# An antibody Fv against a Methylophaga DUF3240 protein

The starting design was an antibody Fv that sat across a helix and the following loop of a DUF3240 domain-containing protein from Methylophaga.

Target sequence: MKCLLALIVKPSLEAALSDWLLLHPQIDGFTSQLASGHGAGHAMSISEQVEGQRKQMIYWVELDDERVKTVLDGLSSSFAGAEIHYWQLPLSASGIIR

Starting design: VH: QVQLVQSGAEVKKPGASVKVSCKASGYSLTDFFMHWVRQAPGQGLEWMGRIRFGYSGPKYAPRLQDRVTMTRDTSTSTVYMELSSLRSEDTAVYYCASTRKENDYWGQGTTVTVSS VL: DVVMTQSPLSLPVTLGQPASISCKSSQSLVDSGGFSYINWFQQRPGQSPRRLIYQDSKRAPGVPDRFSGSGSGTDFTLKISRVEAEDVGVYYCLQVSVDRSLFGQGTRLEIK

Structure prediction before any mutation:
Amino acid sequence: MKCLLALIVKPSLEAALSDWLLLHPQIDGFTSQLASGHGAGHAMSISEQVEGQRKQMIYWVELDDERVKTVLDGLSSSFAGAEIHYWQLPLSASGIIR
Amino acid sequence: QVQLVQSGAEVKKPGASVKVSCKASGYSLTDFFMHWVRQAPGQGLEWMGRIRFGYSGPKYAPRLQDRVTMTRDTSTSTVYMELSSLRSEDTAVYYCASTRKENDYWGQGTTVTVSS
Amino acid sequence: DVVMTQSPLSLPVTLGQPASISCKSSQSLVDSGGFSYINWFQQRPGQSPRRLIYQDSKRAPGVPDRFSGSGSGTDFTLKISRVEAEDVGVYYCLQVSVDRSLFGQGTRLEIK
Repeated sequence: MKCLLALIVKPSLEAALSDWLLLHPQIDGFTSQLASGHGAGHAMSISEQVEGQRKQMIYWVELDDERVKTVLDGLSSSFAGAEIHYWQLPLSASGIIR
Repeated sequence: QVQLVQSGAEVKKPGASVKVSCKASGYSLTDFFMHWVRQAPGQGLEWMGRIRFGYSGPKYAPRLQDRVTMTRDTSTSTVYMELSSLRSEDTAVYYCASTRKENDYWGQGTTVTVSS
Repeated sequence: DVVMTQSPLSLPVTLGQPASISCKSSQSLVDSGGFSYINWFQQRPGQSPRRLIYQDSKRAPGVPDRFSGSGSGTDFTLKISRVEAEDVGVYYCLQVSVDRSLFGQGTRLEIK
């Protein structure tokens, strides 16, 4: 069964996390986006303080449920202290329209 | 189709530096990793390091990290490998390669000869 | 430091017979990136290397099914079920992780 793993990270981690995901044997790909964060999270940068909002990257990773623990364990070891928030969402269906 | 085309052969003296280029044609992708691999005459393959065309900086083999520099020019889809303080042991064929997942592309090789 | 050791270094084989090449790491391949895997390469005489197996056991596109990879932990094996004349060359394992890669010394396969 497939799920969608969302990873919410500081923009400063974009290069390292993208490399990690691209090289990971159990991850086929991902979509990322820049977002504005509100509420709890990391301390605001000077740019964020001026704009009044936190900037975050959201990484959307589609994978099999069985792979999620391995991926989260790897993130914990490789990105300790990075305060990566994650959501795991079940997928009722997925596919490619040709 | 992807092709990797490397710069031509070089002859260098000990102590000099060499810079080899590798141009990717057919594709230019920020997710494309380029590796450098060398092979001394009659010897095996040695991984030197890698660089991505996109954001991240290079990763180097520990025993070469003090002498190797890899850079990129994304506008020309070209990666460079520079090896400084050359020794006779650096005489080898130098390959660029992109070999992630199902992709397996190799340059033609660049012969670097270090002799006094 | 991790060292990748291949055996045998020279492998004479009779046509049509199986061949087996071992690749062993000096210590666990788990690194700070939380994953590690083995690729296998073939270098025919006078040619650039070509990848046969990636991610321990997946056959690269266009590679005959007589080639297979297996193993885990510190011990990995490339098998050729029936050696053909075109299989002559040197075979390398490559350990891959986030921060670096490491080749074995190579195994020269010859037809006897």

All structures and binding effects described here were computed, and none was measured. Residues are numbered sequentially along each chain, with the antibody's marked heavy or light.

The heavy chain covered the helix. Heavy Phe33 lay against target Asp19, Leu22 and Leu23, heavy Arg52 formed a salt bridge with Asp19, and heavy Tyr55 reached target Ala15. Beyond the helix, heavy Lys101 hydrogen-bonded to the backbone of target His24 and Ile27. Light Phe35, Tyr37 and Gln55 gathered around target Pro25, while the backbone of CDR-L1 met target Ser78 on a second helix.

Each mutant was made from the parent, meaning the best design up to that point.

## Around target Trp20 and Leu23

The first mutant combined heavy Tyr55→Trp with light Phe35→Arg/Tyr37→Leu. Heavy Tyr55 had touched target Ala15, light Phe35 had covered target Trp20, Leu23, His24 and Pro25, and light Tyr37 had leaned on Pro25. Predicted binding was greatly reduced. No reliable pose emerged, though putting a charge on this largely nonpolar patch is one plausible cause.

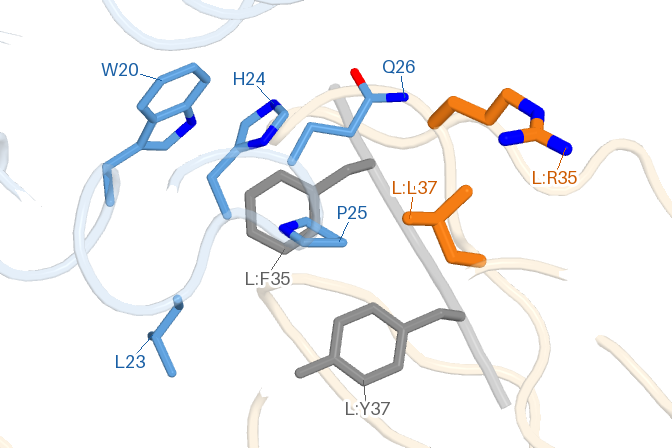
Light Phe35→Arg/Tyr37→Leu near target Trp20, Leu23, His24 and Pro25, with old side chains gray, new ones orange and target residues blue. Only one of the repeated predictions is pictured each time, with dashes for its possible hydrogen bonds; the description keeps to bonds found in a majority of the models.

Light Phe35→Gly/Val98→Ile removed the same phenyl ring and enlarged a valine that only grazed target Trp20 and Leu23. This mutant was predicted to bind more weakly. Its placement was uncertain, but losing a whole ring seems a likelier cause than adding one carbon.

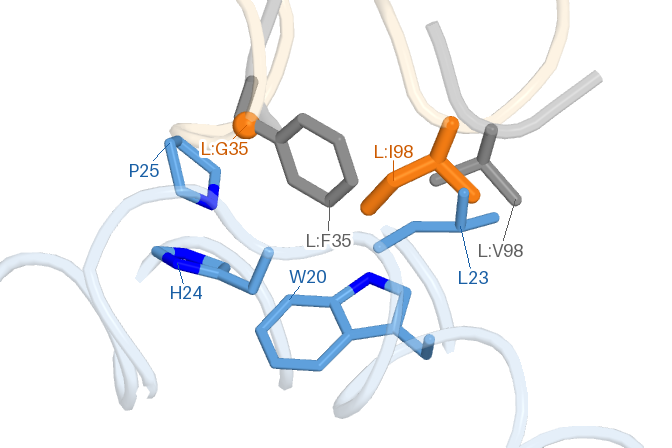
Light Phe35→Gly/Val98→Ile beside target Trp20, Leu23, His24 and Pro25.

Light Val98→Tyr changed only that CDR-L3 valine at the fringe of target Trp20 and Leu23. Predicted binding improved, and the mutant became the parent. The tyrosine packed against Trp20, suggesting that its longer, aromatic side chain spanned a gap that valine could not.

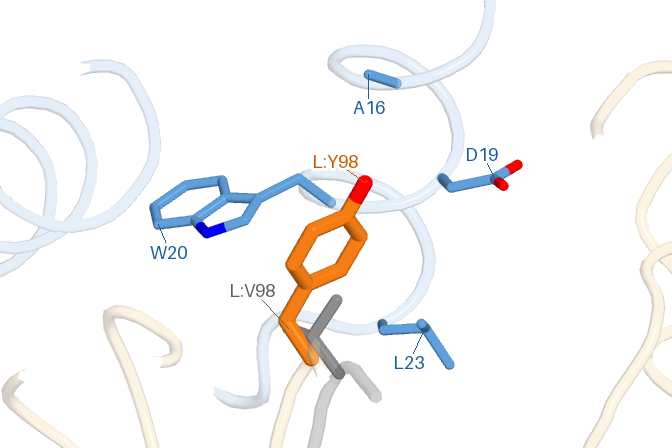
Light Val98→Tyr with target Ala16, Asp19, Trp20 and Leu23.

Heavy Phe33→Met/light Tyr98→Asn replaced two rings, the first resting on target Asp19, Leu22 and Leu23 and the second on target Trp20. The result was a predicted loss. Asparagine still touched Trp20, but methionine kept only Leu23. New contacts elsewhere, including a salt bridge from heavy Arg50 to Asp19, apparently did not make up for the smaller packing surfaces.

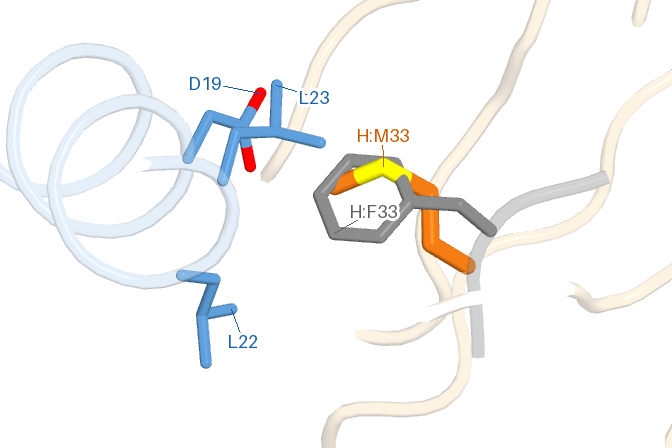
Heavy Phe33→Met against target Asp19, Leu22 and Leu23.

## The heavy chain near target Asp19

In heavy Phe32→Tyr/Gly57→Thr, the phenylalanine had made no lasting target contact and the glycine had just brushed target Asp19. The pair was superior by the score and was carried forward. Threonine only skimmed target Ala15 and Asp19, and the tyrosine stayed off the target. Light Tyr37 gained a hydrogen bond to the backbone of target Leu23, while heavy Arg100 lost one to target Leu22. These shifts do not clearly explain the gain.

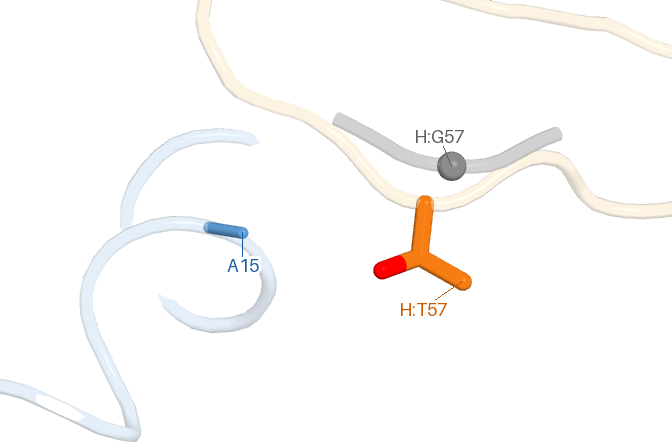
Heavy Gly57→Thr near target Ala15.

Next came heavy Tyr55→Arg/Ser56→Gly with light Ser36→Ala/Asp99→Asn. Heavy Tyr55 had rested on target Ala15 and heavy Ser56 had hydrogen-bonded to target Asp19, whereas neither light residue had a regular partner. Predicted binding was essentially unchanged, so the parent stayed. The arginine formed a salt bridge with target Glu14, and the backbone of heavy Thr57 took over bonding to Asp19. Gains and losses may have cancelled.

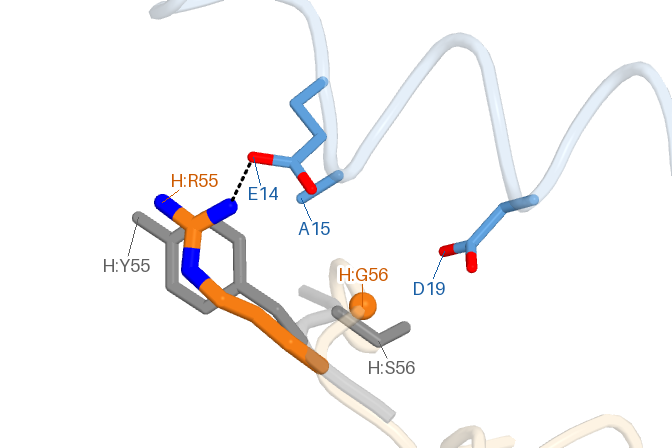
Heavy Tyr55→Arg/Ser56→Gly beside target Glu14, Ala15 and Asp19.

Heavy Asp31→Asn/Arg50→Asp/Ser56→Gly was paired with light Gly33→Val. The heavy residues had, respectively, packed against target Leu22, grazed Leu23 and bonded to Asp19, and the light glycine's backbone had bonded to target Trp20 and Ser78. A large predicted loss followed, with no dependable pose. The new aspartate may have repelled Asp19, or valine may have crowded the CDR-L1 turn.

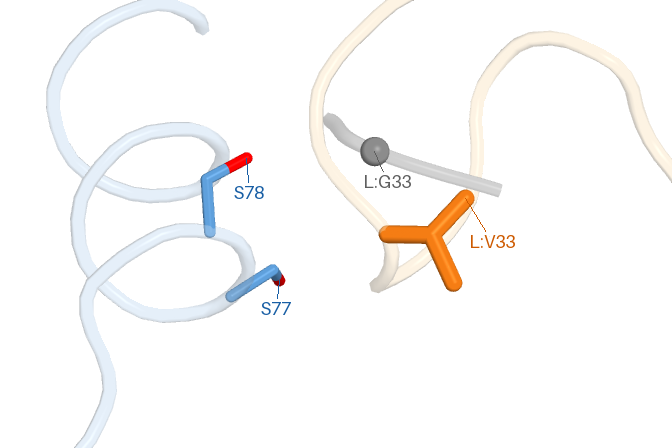
Light Gly33→Val near target Ser77 and Ser78.

## The aromatic contacts and their surroundings

Another mutant joined heavy Phe33→Trp to light Phe35→Tyr/Tyr37→Gln. Between them, the three original rings had covered target Asp19, Trp20 and Leu22 through Pro25, with light Tyr37 also bonding to the Leu23 backbone. Predicted binding fell sharply. The new tyrosine preserved its predecessor's packing and bonded to the Trp20 backbone, but tryptophan lost Leu22 and glutamine scarcely reached the target. Those two changes look the likelier culprits, though neither was tested alone.

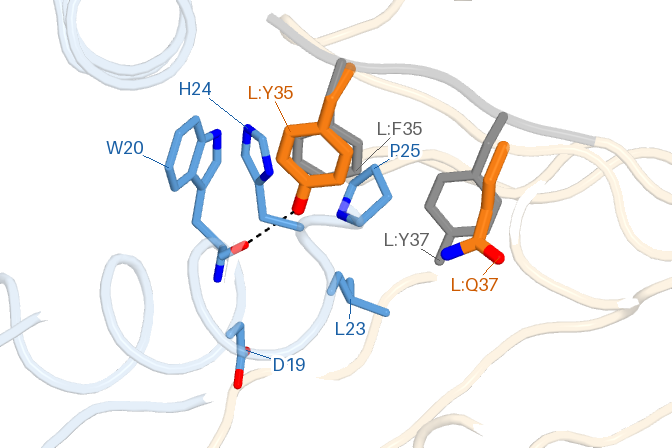
Light Phe35→Tyr/Tyr37→Gln with target Trp20, Leu23, His24 and Pro25.

Heavy Pro58→Thr/Asp104→Ser and light Val30→Gln together altered positions with no sustained hold on the target. The mutant was predicted to bind more tightly and became the parent. The new residues also stayed clear, but heavy Arg52 gained a hydrogen bond to target Ser18 and heavy Tyr55 one to target Glu14, while heavy Ser56 lost its bond to target Asp19. Removing the proline perhaps let CDR-H2 settle differently, although the credit cannot be divided among the changes.

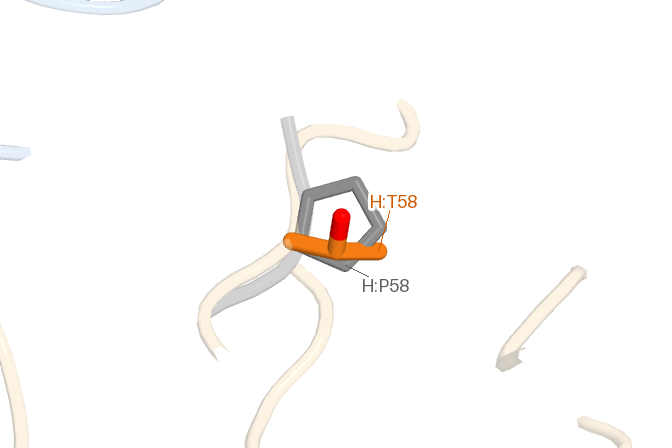
Heavy Pro58→Thr, with no target residue close enough to draw.

Light Phe35→Gly was then tried alone, stripping away the ring that covered target Trp20, Leu23, His24 and Pro25. Predicted binding was reduced. Glycine retained only glancing contact with His24 and Pro25, which supports the idea that this patch benefits from a broad nonpolar cover.

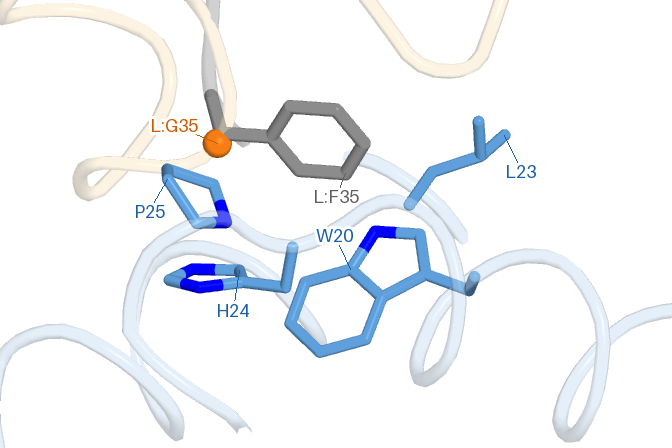
Light Phe35→Gly beside target Trp20, Leu23, His24 and Pro25.

## The rim, from target Glu14 to Ser78

Heavy Tyr55→Phe took the hydroxyl from a residue that now hydrogen-bonded to target Glu14 and lay against Glu14 and Ala15. Predicted binding held about level, and tyrosine was kept. Phenylalanine packed against target Glu14, Ala15 and Ser18, while heavy Arg52 lost its bond to Ser18. The hydroxyl thus seemed dispensable, perhaps because water competes well for such hydrogen bonds.

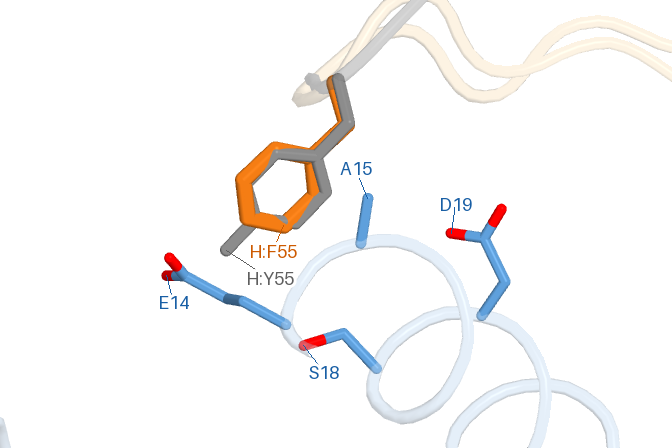
Heavy Tyr55→Phe with target Glu14, Ala15, Ser18 and Asp19.

Heavy Ser28→Asn/Asn103→Phe changed residues in CDR-H1 and CDR-H3 that had no persistent target contact. The mutant was on a par with the parent by the score and was set aside. Neither replacement engaged the target, so the added ring presumably had nothing to contribute.

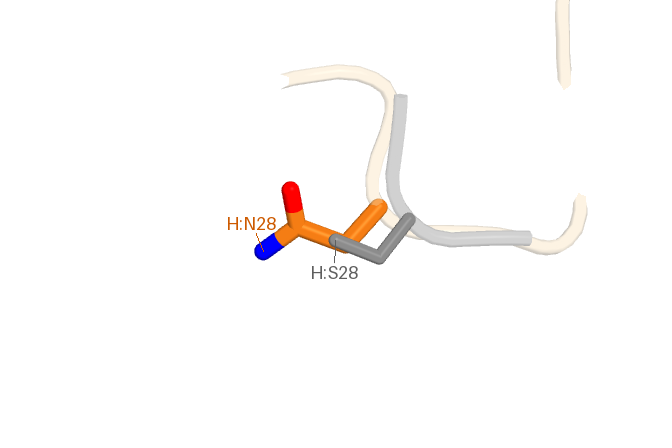
Heavy Ser28→Asn, with no target residue within drawing range.

Heavy Asp31→Leu arrived with light Gly33→Arg/Tyr37→His/Tyr98→Phe. On the target, the aspartate had touched Leu22, the glycine's backbone had bonded to Ser78, light Tyr37 had held Leu23 and Pro25, and light Tyr98 had met Trp20. The combination was inferior by the score. Leucine and phenylalanine maintained the old packing, but the hydrogen bonds to Ser78 and the Leu23 backbone disappeared. Histidine was probably too short to stand in for tyrosine, and arginine may have disturbed the turn.

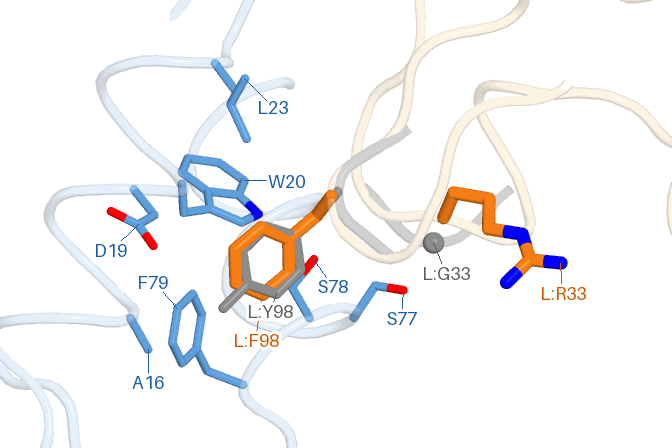
Light Tyr98→Phe/Gly33→Arg near target Asp19, Trp20, Ser77 and Ser78.

Heavy Tyr55→Asp put a small acidic side chain where the ring had met target Glu14 and Ala15. This single change was predicted to weaken binding greatly. The old contacts vanished, and the carboxylate sat close to target Asp19. Since phenylalanine had been tolerated here, as had arginine alongside other changes, repulsion from this acidic stretch of helix is the likely explanation.

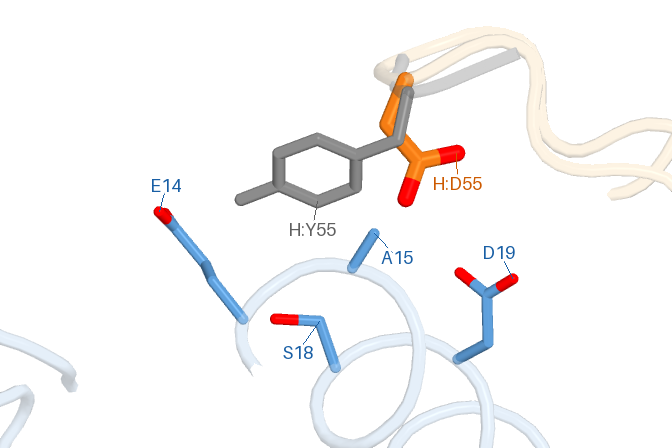
Heavy Tyr55→Asp beside target Glu14, Ala15, Ser18 and Asp19.

Heavy Ser28→Asn/Ser56→Gly/Glu102→Lys was combined with light Ser32→Ile. None of the four had a steady target contact in the parent, heavy Ser56 and light Ser32 having lost their early hydrogen bonds. A predicted gain made this mutant the new parent. The replacements made no firm contacts either, and the only addition was heavy Tyr55 packing against target Ser18. Swapping a negative charge for a positive one might suit an acidic target, but the contacts leave the gain largely unexplained.

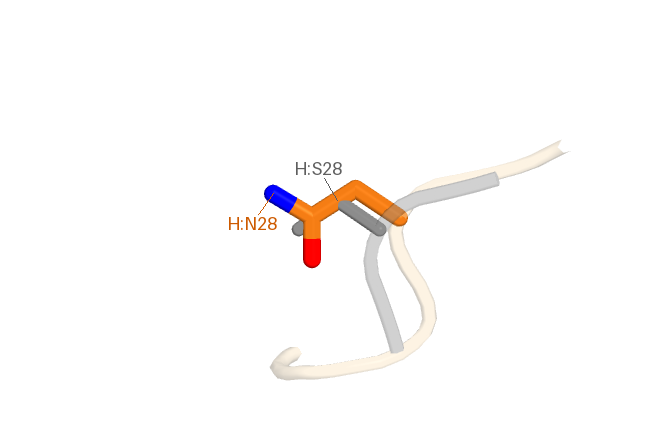
Heavy Ser28→Asn, too far from the target for any of its residues to appear.

## The helix face and the CDR-L1 turn

Heavy Phe33→Val/Arg100→Ile came with light Gly34→Ser. The phenylalanine had spanned target Asp19, Leu22 and Leu23, the arginine had brushed Leu22, and the glycine's backbone had bonded to target Ser77. Predicted binding was much reduced. Serine made hydrogen bonds to target Trp20 and Ser78, but valine and isoleucine fell out of contact, and heavy Asp31 lost Leu22. Uncovering the helix's leucines probably outweighed the new polar contacts.

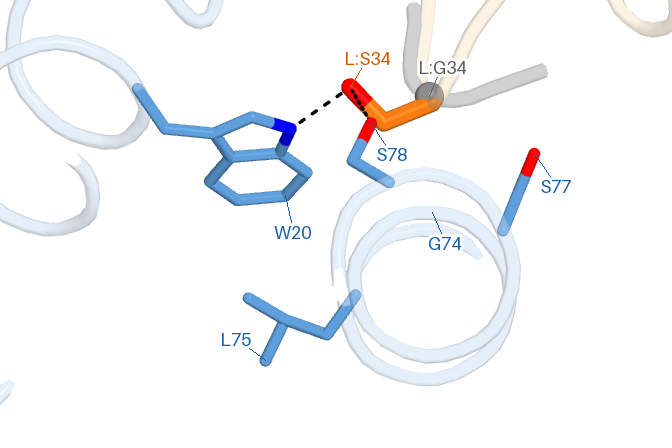
Light Gly34→Ser with target Trp20, Gly74, Ser77 and Ser78.

Heavy Phe33→Val was also tried with light Gly34→Leu/Tyr98→Leu, replacing the ring on the helix, the glycine bonded to target Ser77 and the ring on target Trp20. This mutant was far inferior by the score and could not be placed with confidence. Losing two aromatic surfaces while adding bulk to a turn could account for that.

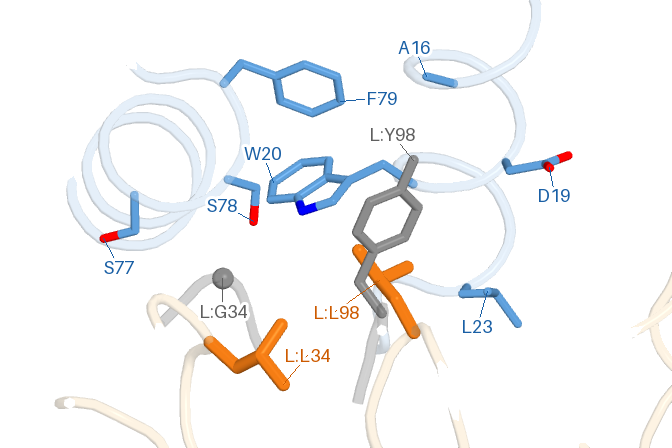
Light Tyr98→Leu/Gly34→Leu near target Trp20, Leu23, Ser77 and Ser78.

## The whole interface

The best design carried heavy Ser28→Asn/Phe32→Tyr/Ser56→Gly/Gly57→Thr/Pro58→Thr/Glu102→Lys/Asp104→Ser and light Val30→Gln/Ser32→Ile/Val98→Tyr. It was predicted to bind far more tightly than the start, with a confidently modelled interface.

Final design: VH: QVQLVQSGAEVKKPGASVKVSCKASGYNLTDYFMHWVRQAPGQGLEWMGRIRFGYGTTKYAPRLQDRVTMTRDTSTSTVYMELSSLRSEDTAVYYCASTRKKNSYWGQGTTVTVSS VL: DVVMTQSPLSLPVTLGQPASISCKSSQSLQDIGGFSYINWFQQRPGQSPRRLIYQDSKRAPGVPDRFSGSGSGTDFTLKISRVEAEDVGVYYCLQVSYDRSLFGQGTRLEIK

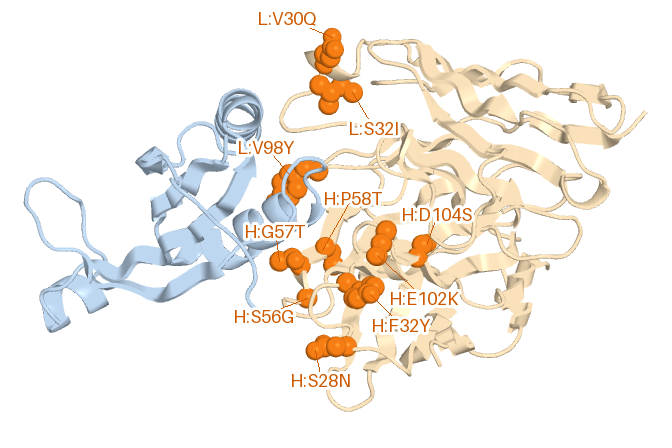
The final complex, with the target pale blue, the antibody pale orange and side chains that differ from the start as orange spheres.

The predictions favor aromatic cover over the target's nonpolar surface: heavy Phe33 on Leu22 and Leu23, light Phe35 across Trp20, Leu23, His24 and Pro25, light Tyr37 on Pro25, and light Tyr98 on Trp20. Single changes support light Phe35 and Tyr98, while the case for the other two rests on combined mutants.

Polar contacts surrounded these rings in the best model. Heavy Arg52 paired its charge with target Asp19, which also bonded to heavy Thr57. Heavy Lys101 bonded to the target backbone at Leu22, His24 and Ile27, and light Tyr37 did so at Leu23. Heavy Arg52 and Lys101 were never varied, so their value is inferred from contacts alone. Heavy position 55 accepted tyrosine or phenylalanine, and apparently arginine.

The predictions argue against an acidic residue at heavy 55, smaller side chains in place of the central rings and, less certainly, tryptophan at heavy 33. They also lean toward keeping glycine at light 33 and 34, where the CDR-L1 backbone approaches target Ser77 and Ser78.